Researcher: The target is the transcriptional repressor SdpR: MAPSLDTIFAALSDPTRRAILTMLLEDDMAVTDVAEPFEMSLAAISKHLVILANAGLIAQEKRGRVKWCKLQPDALREASVWMQGFGQFEAINLDAFERFLETELAPADLPGPDEEPGEEASGR

The starting minibinder is: YVQPYFDRLFEKGAPVFDYAAELRAKLKSGEKLTEEDFAEFMRRFNAFKAALDDFIEADDEALARRNN

Computed backbone of the complex, before any changes:
């Protein structure tokens, strides 16, 4: 099941998450190392990593005793394929377009700034 | 060079979602969507796709370097 486009875009809406992805494009990183450049708590960075993982943009895996983060472009690649097929709508079907606007691109509760302060609050 | 890909993805994606919101507001007000509305949406949508494809190409190159 591929993440929806709105989930991917919501994950990209935060500059910290874009910076994390940029670092991971250069190299895989241990989770604790991801937090260092940002001077943020590990809990705050973990919240961002959960959002990125749920969007399918990163994967976390254990290598020995250390959890590593790596960029996972599969979701973006699947999104590109889906978008390519979508561009073949030469004949207008406004009912289908309206449904698409309401379901595929609707603002979901997935944006990182949810009302609940998840990862930092969990530091208790 | 690497930062521009994700920043461009967001930069090109925002107009798509913004325009979708405008069209949803038109529907809520009782207006009907037109072929021009769809064409403008598709222009923004295709620009977002182009930015995504640019990232995929860059990622393929970076991955090849790391697997060398």
């Amino acid at each position: 099941m591929a993440p929806s486009l709105d989930t991917i875009f919501a994950a990209l809406s935060d500059p910290t998450r874009r910076a994390i992805l940029t670092m991971l494009l250069e190299d895989d990183m241990a989770v604790t190392d991801v937090a260092e450049p940002f001077e943020m708590s590990l809990a705050a960075i973990s919240k961002h990593l959960v959002i990125l993982a749920n969007a399918g943009l990163i994967a976390q895996e254990k290598r020995g005793r250390v959890k590593w983060c790596k960029l996972q472009p599969d979701a973006l690649r699947e999104a590109s394929v889906w978008m390519q097929g979508f561009g073949q709508f030469e004949a207008i079907n406004l009912d289908a377009f309206e449904r698409f606007l309401e379901t595929e691109l609707a603002p979901a509760d997935l944006p990182g700034p949810d009302e609940e302060p998840g990862e930092e609050a969990s530091g208790r | 060079y690497v930062q521009p890909y994700f920043d461009r993805l967001f930069e090109k994606g925002a107009p798509v979602f913004d325009y979708a919101a405008e069209l949803r507001a038109k529907l809520k007000s009782g207006e009907k969507l037109t072929e021009e509305d769809f064409a403008e949406f598709m222009r923004r949508f295709n620009a977002f796709k182009a930015a995504l494809d640019d990232f995929i190409e860059a990622d393929d190159e970076a991955l090849a370097r790391r697997n060398n």

Where do they meet?

Modeller: Two binder helices cover a largely hydrophobic surface formed by the target's helices around F9, L76, M83 and F97. Every structure and binding effect here, however plausible, is computed rather than measured. Each variant edits the best binder so far, called the template.

Researcher: What do G13W, T34M, L52K and R66N do?

Modeller: Binder L52, in helix 2, rests against target L76, A79 and S80. The other three only graze the target: G13 at F9, T34 at L94 and R66 around E26. The variant ranks far worse, with no reliable bound structure. Burying lysine or crowding in tryptophan could be responsible.

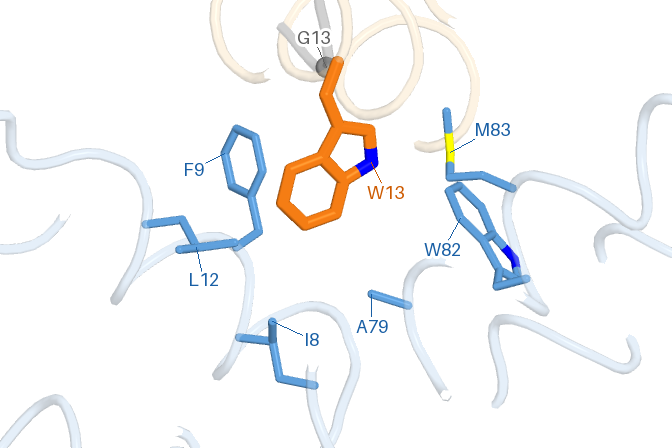
G13W near target F9, L12 and W82, with the old side chain gray, the new one orange and target residues blue. The close-ups each come from a single predicted structure, whose polar contacts are dashed; the text follows the consensus of the predictions, so the two can differ.

Researcher: And D7Y, F10L, L33V and F41Y?

Modeller: Binder D7 forms a salt bridge with target R18, F10 touches target F9, S13 and R18, and L33 and F41 share target F97. Predicted binding is much weaker, and the binder's placement is uncertain. Losing the charge pair while reshaping two hydrophobic patches may explain it.

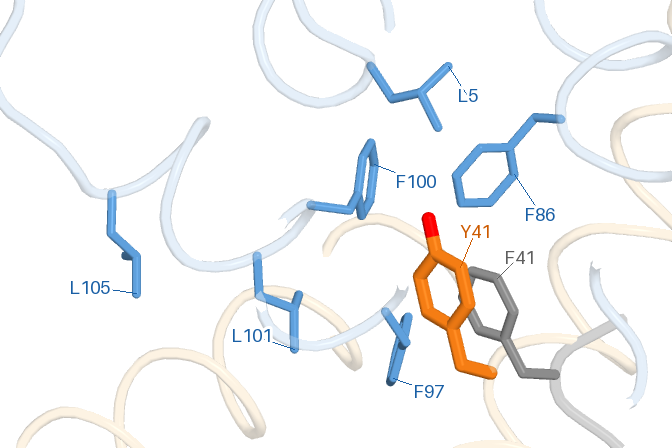
F41Y among target F86, F97 and F100.

Researcher: What about Y1V, F41L, D53K and I56L?

Modeller: Binder Y1 has no stable contact, F41 nestles among target F86, F97 and F100, D53 hydrogen-bonds to target S80, and I56 meets target R77. This is a far poorer predicted binder, without a dependable pose. Leucine may underfill the aromatic cluster, and lysine may be repelled by target R77.

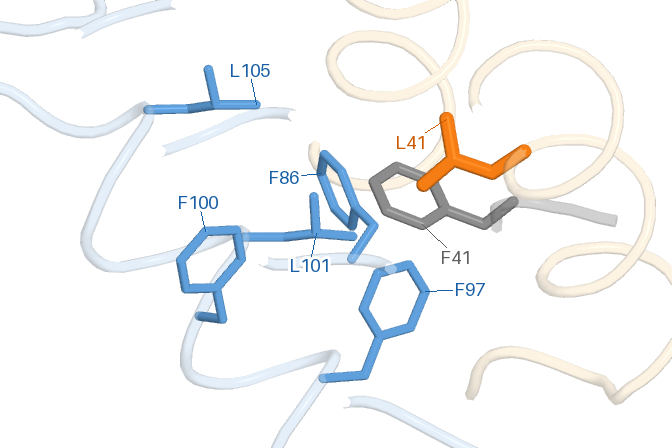
F41L with target F86, F97 and L101.

Researcher: Suppose Y1V comes with F10I and F55Y?

Modeller: Binder Y1 lacks a steady partner, F10 lies against target F9, and F55 against target L71, P73 and L76. The modelled interaction gets much weaker, leaving no trustworthy contacts. Isoleucine's branched shape or tyrosine's hydroxyl might fit these surfaces poorly.

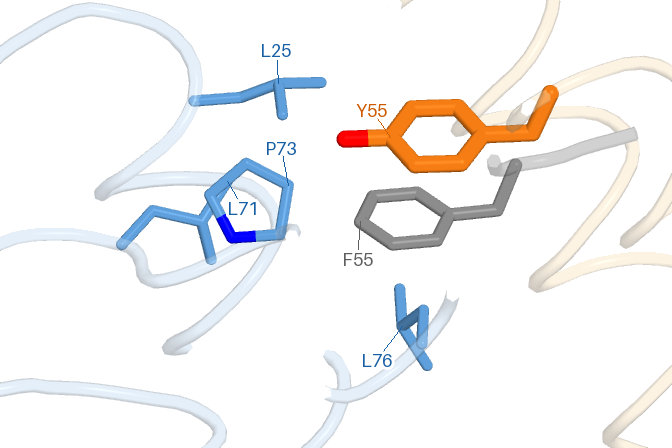
F55Y beside target L71, P73 and L76.

Researcher: How do Y1H, G13K, F45E and F48Y fare?

Modeller: Binder Y1 and G13 make little contact, but F45 touches target W82, M83 and F86, and F48 touches target L5 and M83. The set ranks far worse and cannot be placed reliably. Putting charge against this nonpolar surface is a likely cost.

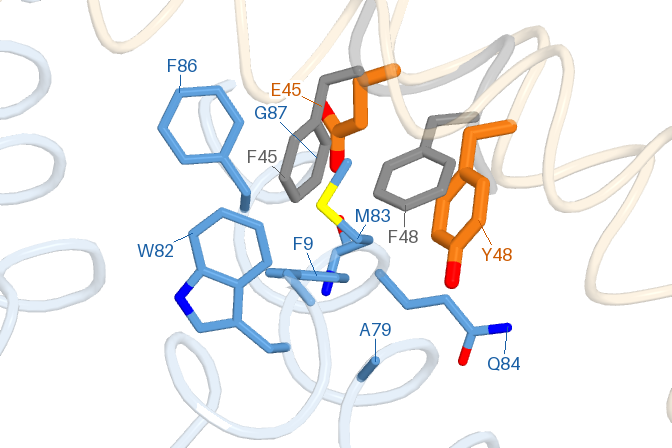
F45E and F48Y near target W82, M83 and F86.

Researcher: What does Y1S do alone?

Modeller: Y1, at the binder's tip, has no lasting hold on the target. The variant is predicted to bind far more tightly and becomes the template. Serine has no steady partner either, and binder F6 loses target L71, so the contacts don't explain the gain.

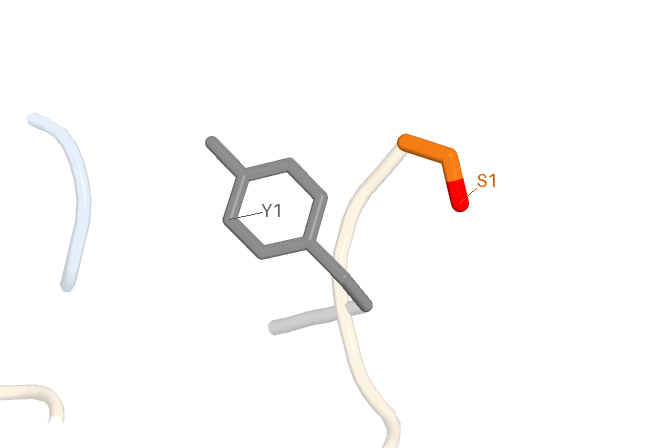
Y1S, with no target residue close enough to draw.

Researcher: And adding D7A, T34I, F45Y and R65H?

Modeller: Binder D7 and R65 form salt bridges with target R18 and E26, respectively. T34 brushes target L94, and F45 lies against target W82, M83 and F86. These edits are expected to hurt badly, and no convincing pose emerges. Disrupted charge pairs or a buried hydroxyl could contribute.

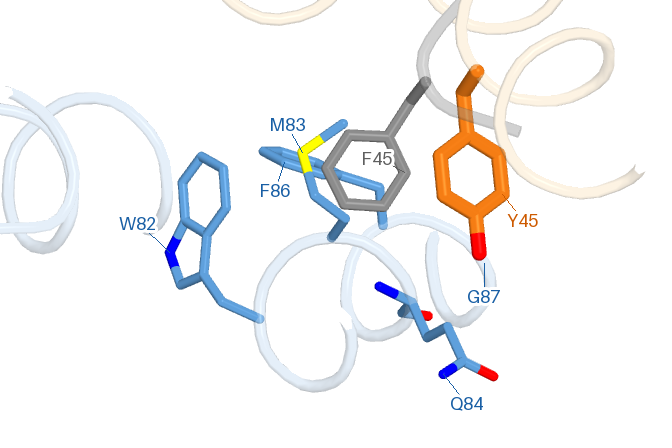
F45Y beside target W82, M83 and F86.

Researcher: What about F17Y?

Modeller: Binder F17, in helix 1, touches target L5, D6, F9 and L105. The variant ranks far worse. Tyrosine hydrogen-bonds to target D6 through both side chain and backbone, but contacts shift elsewhere: some form, while binder Y5, F6 and L9 lose target L25, T22 and L12, respectively. In this template, that rearrangement may outweigh the new bonds.

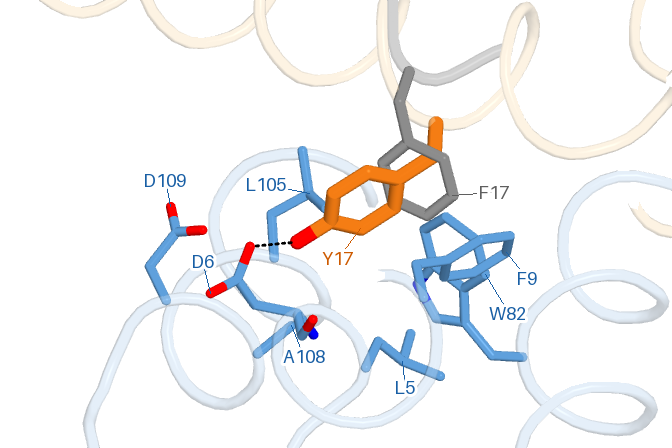
F17Y near target D6, F9 and W82.

Researcher: And F17Y together with F10Y, F48M and K49L?

Modeller: Binder F10 and F17 share target F9, while F48 and K49 share target M83. Predicted binding is about unchanged, so the template stays. Y17 bonds to the backbone of target D6, Y10 adds target L12, L49 adds target S80, and M48 keeps the old partners. The accompanying edits apparently offset the cost of F17Y, though which does so is unclear.

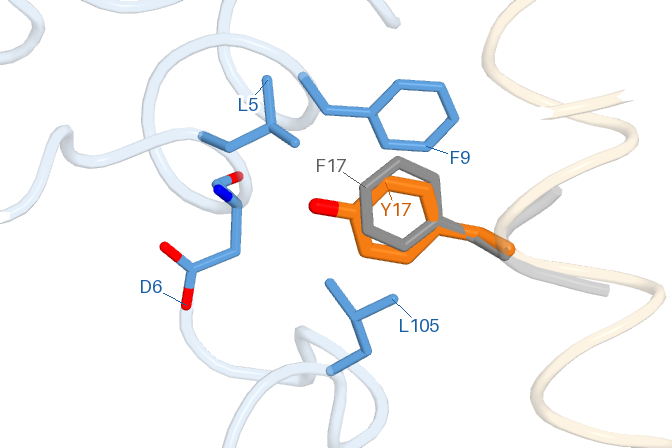
F17Y with target L5, D6, F9 and L105.

Researcher: What happens with L27A?

Modeller: Binder L27, in helix 1, leans on target E98 and E102. The ranking is about the same, and the edit is not kept. Alanine still reaches target E98, suggesting that a larger hydrophobic group adds little beside these charged residues.

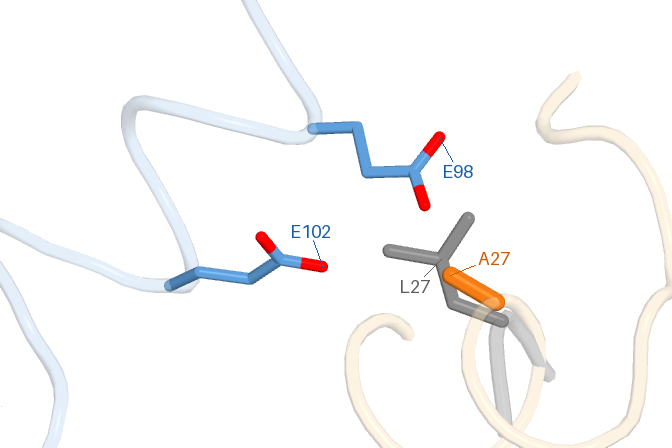
L27A beside target E98 and E102.

Researcher: And F10E?

Modeller: The binder's F10 ring covers target F9, S13 and R18. The modelled interaction gets far weaker. Glutamate forms a salt bridge with target R18, but the ring's packing disappears, and binder F6 loses target R18 and L21. The charge pair and new contacts elsewhere apparently cannot compensate.

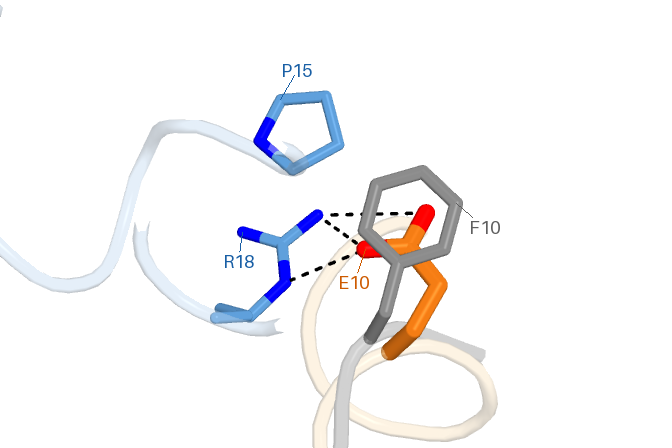
F10E near target P15 and R18.

Researcher: What about F10L alone?

Modeller: It replaces the same ring against target F9, S13 and R18. This is a much poorer predicted binder, with no settled placement. Hydrophobicity alone seems insufficient here; an aromatic ring's size and flat face probably matter.

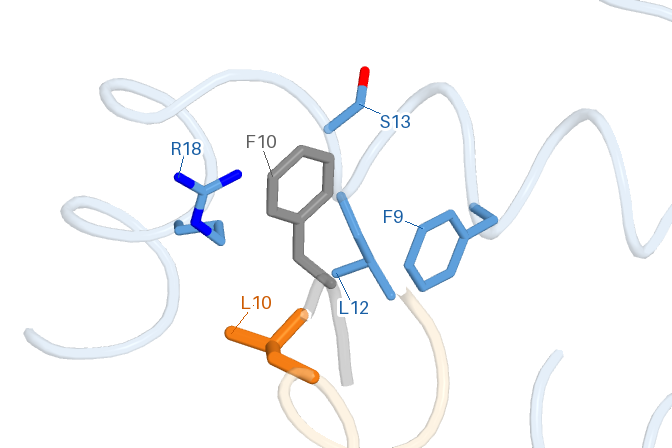
F10L among target F9, L12, S13 and R18.

Researcher: How about Y5M, F6D, A20M and F45D?

Modeller: Binder Y5 touches target L25, F6 touches target R18, L21 and T22, A20 skims target L101 and L105, and F45 sits by target W82. The variant ranks far worse, and its pose is unresolved. Swapping rings for aspartates probably removes packing and forces charges away from water.

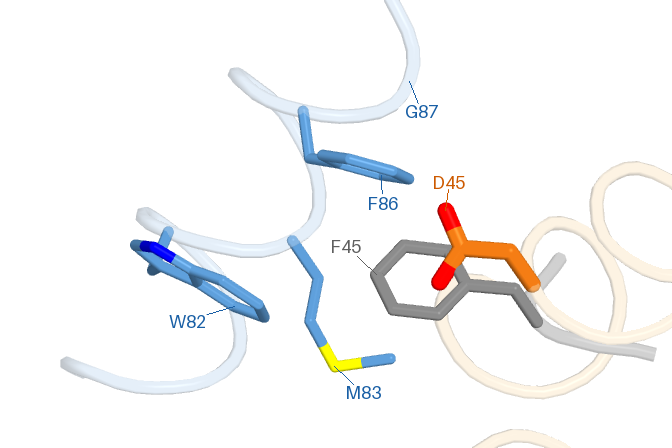
F45D near target W82, M83 and F86.

Researcher: And F17L, F48Q, K49Y and I56D?

Modeller: Binder F17 and F48 share target L5, K49 meets target M83 and Q84, and I56 meets target R77. The variant is predicted to bind much more weakly, with no credible arrangement. Lost nonpolar packing on both helices is plausible, but no edit can be singled out.

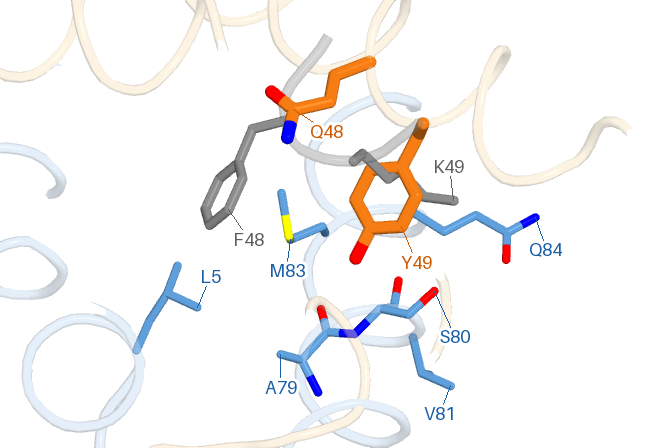
K49Y and F48Q near target L5, M83 and Q84.

Researcher: What do L52M, F55M and R66K do?

Modeller: Binder L52 contacts target L76, A79 and S80, F55 contacts target L71, P73 and L76, and R66 hydrogen-bonds to the backbone of target E26. This variant ranks better and becomes the template. M52 additionally reaches target M83, and K66 forms a salt bridge with target D28. M55 loses target L71, which binder F6 and D59 pick up. Flexible methionines may fit this surface better, though the charge pair could also contribute.

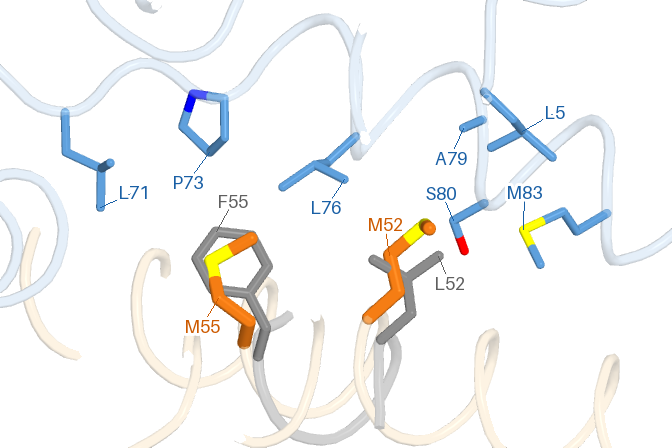
L52M and F55M with target P73, L76 and M83.

Researcher: What about F17Y, M55A, D59I and K66R?

Modeller: Binder F17 now touches target L5, D6 and F9, and M55 touches target P73 and L76. D59 lies against target L71 and P73 and pairs with target R77, while K66 pairs with target D28. The modelled interaction gets stronger, so all four edits carry forward. Y17 hydrogen-bonds to target D6 and reaches target L105 and A106. A55 only grazes target L76, and I59 keeps the packing without the salt bridge. R66 bonds to the target backbone at L24, L25 and E26 and pairs with target D27 and D28. These polar networks may help, but since F17Y alone ranks far worse in an earlier template, its role here is uncertain.

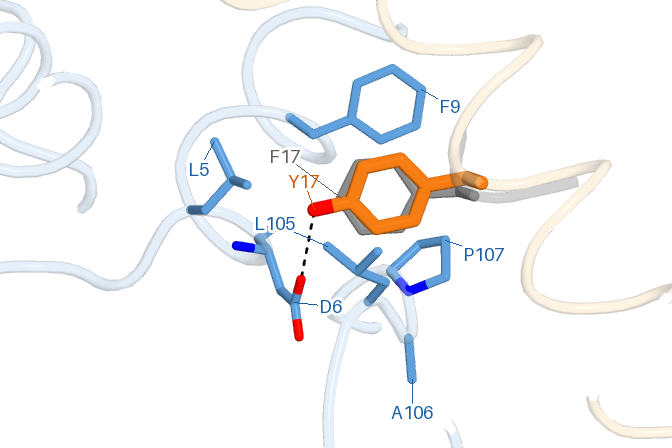
F17Y among target D6, F9, L105 and A106.

Researcher: And F38Y, K49A and M52L?

Modeller: Binder F38 touches target F89, L94 and F97, K49 hydrogen-bonds to target S80 and Q84, and M52 reaches from target L76 to M83. The variant ranks about level, leaving the template in place. Y38 contacts target F86, I92 and F97, A49 loses the hydrogen bonds, and L52 loses target M83. Either those interactions matter little or the effects cancel.

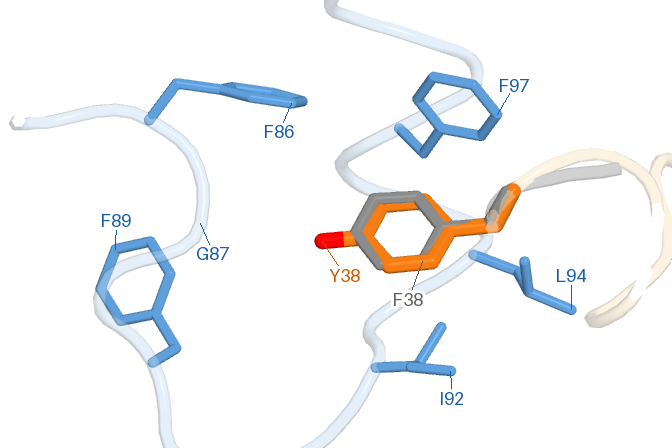
F38Y near target F86, I92 and F97.

Researcher: Which design is best overall?

Modeller: The one carrying Y1S, F17Y, L52M, F55A and D59I, with R66 restored. It is predicted to bind far more tightly than the start, with a confidently modelled interface: SVQPYFDRLFEKGAPVYDYAAELRAKLKSGEKLTEEDFAEFMRRFNAFKAAMDDAIEAIDEALARRNN

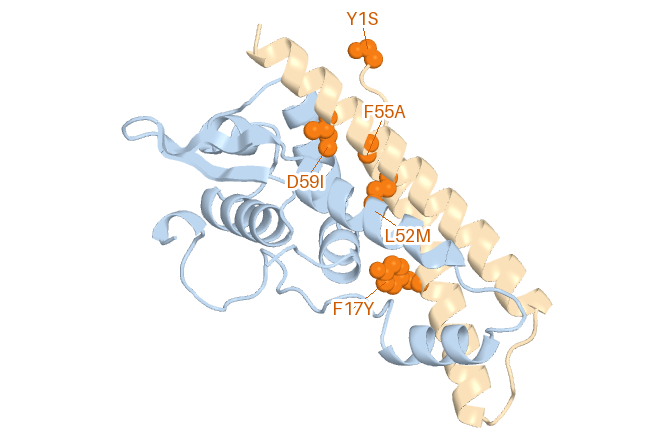
The final complex, with the target pale blue, the binder pale orange and side chains that differ from the start as orange spheres.

Researcher: What does this target want from a binder?

Modeller: The predictions favor a broad hydrophobic face with polar partners around it. The clearest case is an aromatic ring at binder position 10, against target F9, S13 and R18. Binder F6, F41, F45 and F48 also appear to carry the interface, though their evidence comes from combined edits, and methionine at 48 is tolerated in one combination. Binder position 52 suits methionine or leucine, while 27 and, alongside other edits, 55 can be small.

The favored design pairs binder D7 and D60 with target R18 and R77, and binder R66 with the target's acidic loop at D27 and D28. Serine is preferred to tyrosine at binder position 1, for unexplained reasons. The predictions argue against putting charges in the hydrophobic face, replacing the position 10 ring with an aliphatic chain, or assuming that a new hydrogen bond, like those of binder Y17, helps on its own.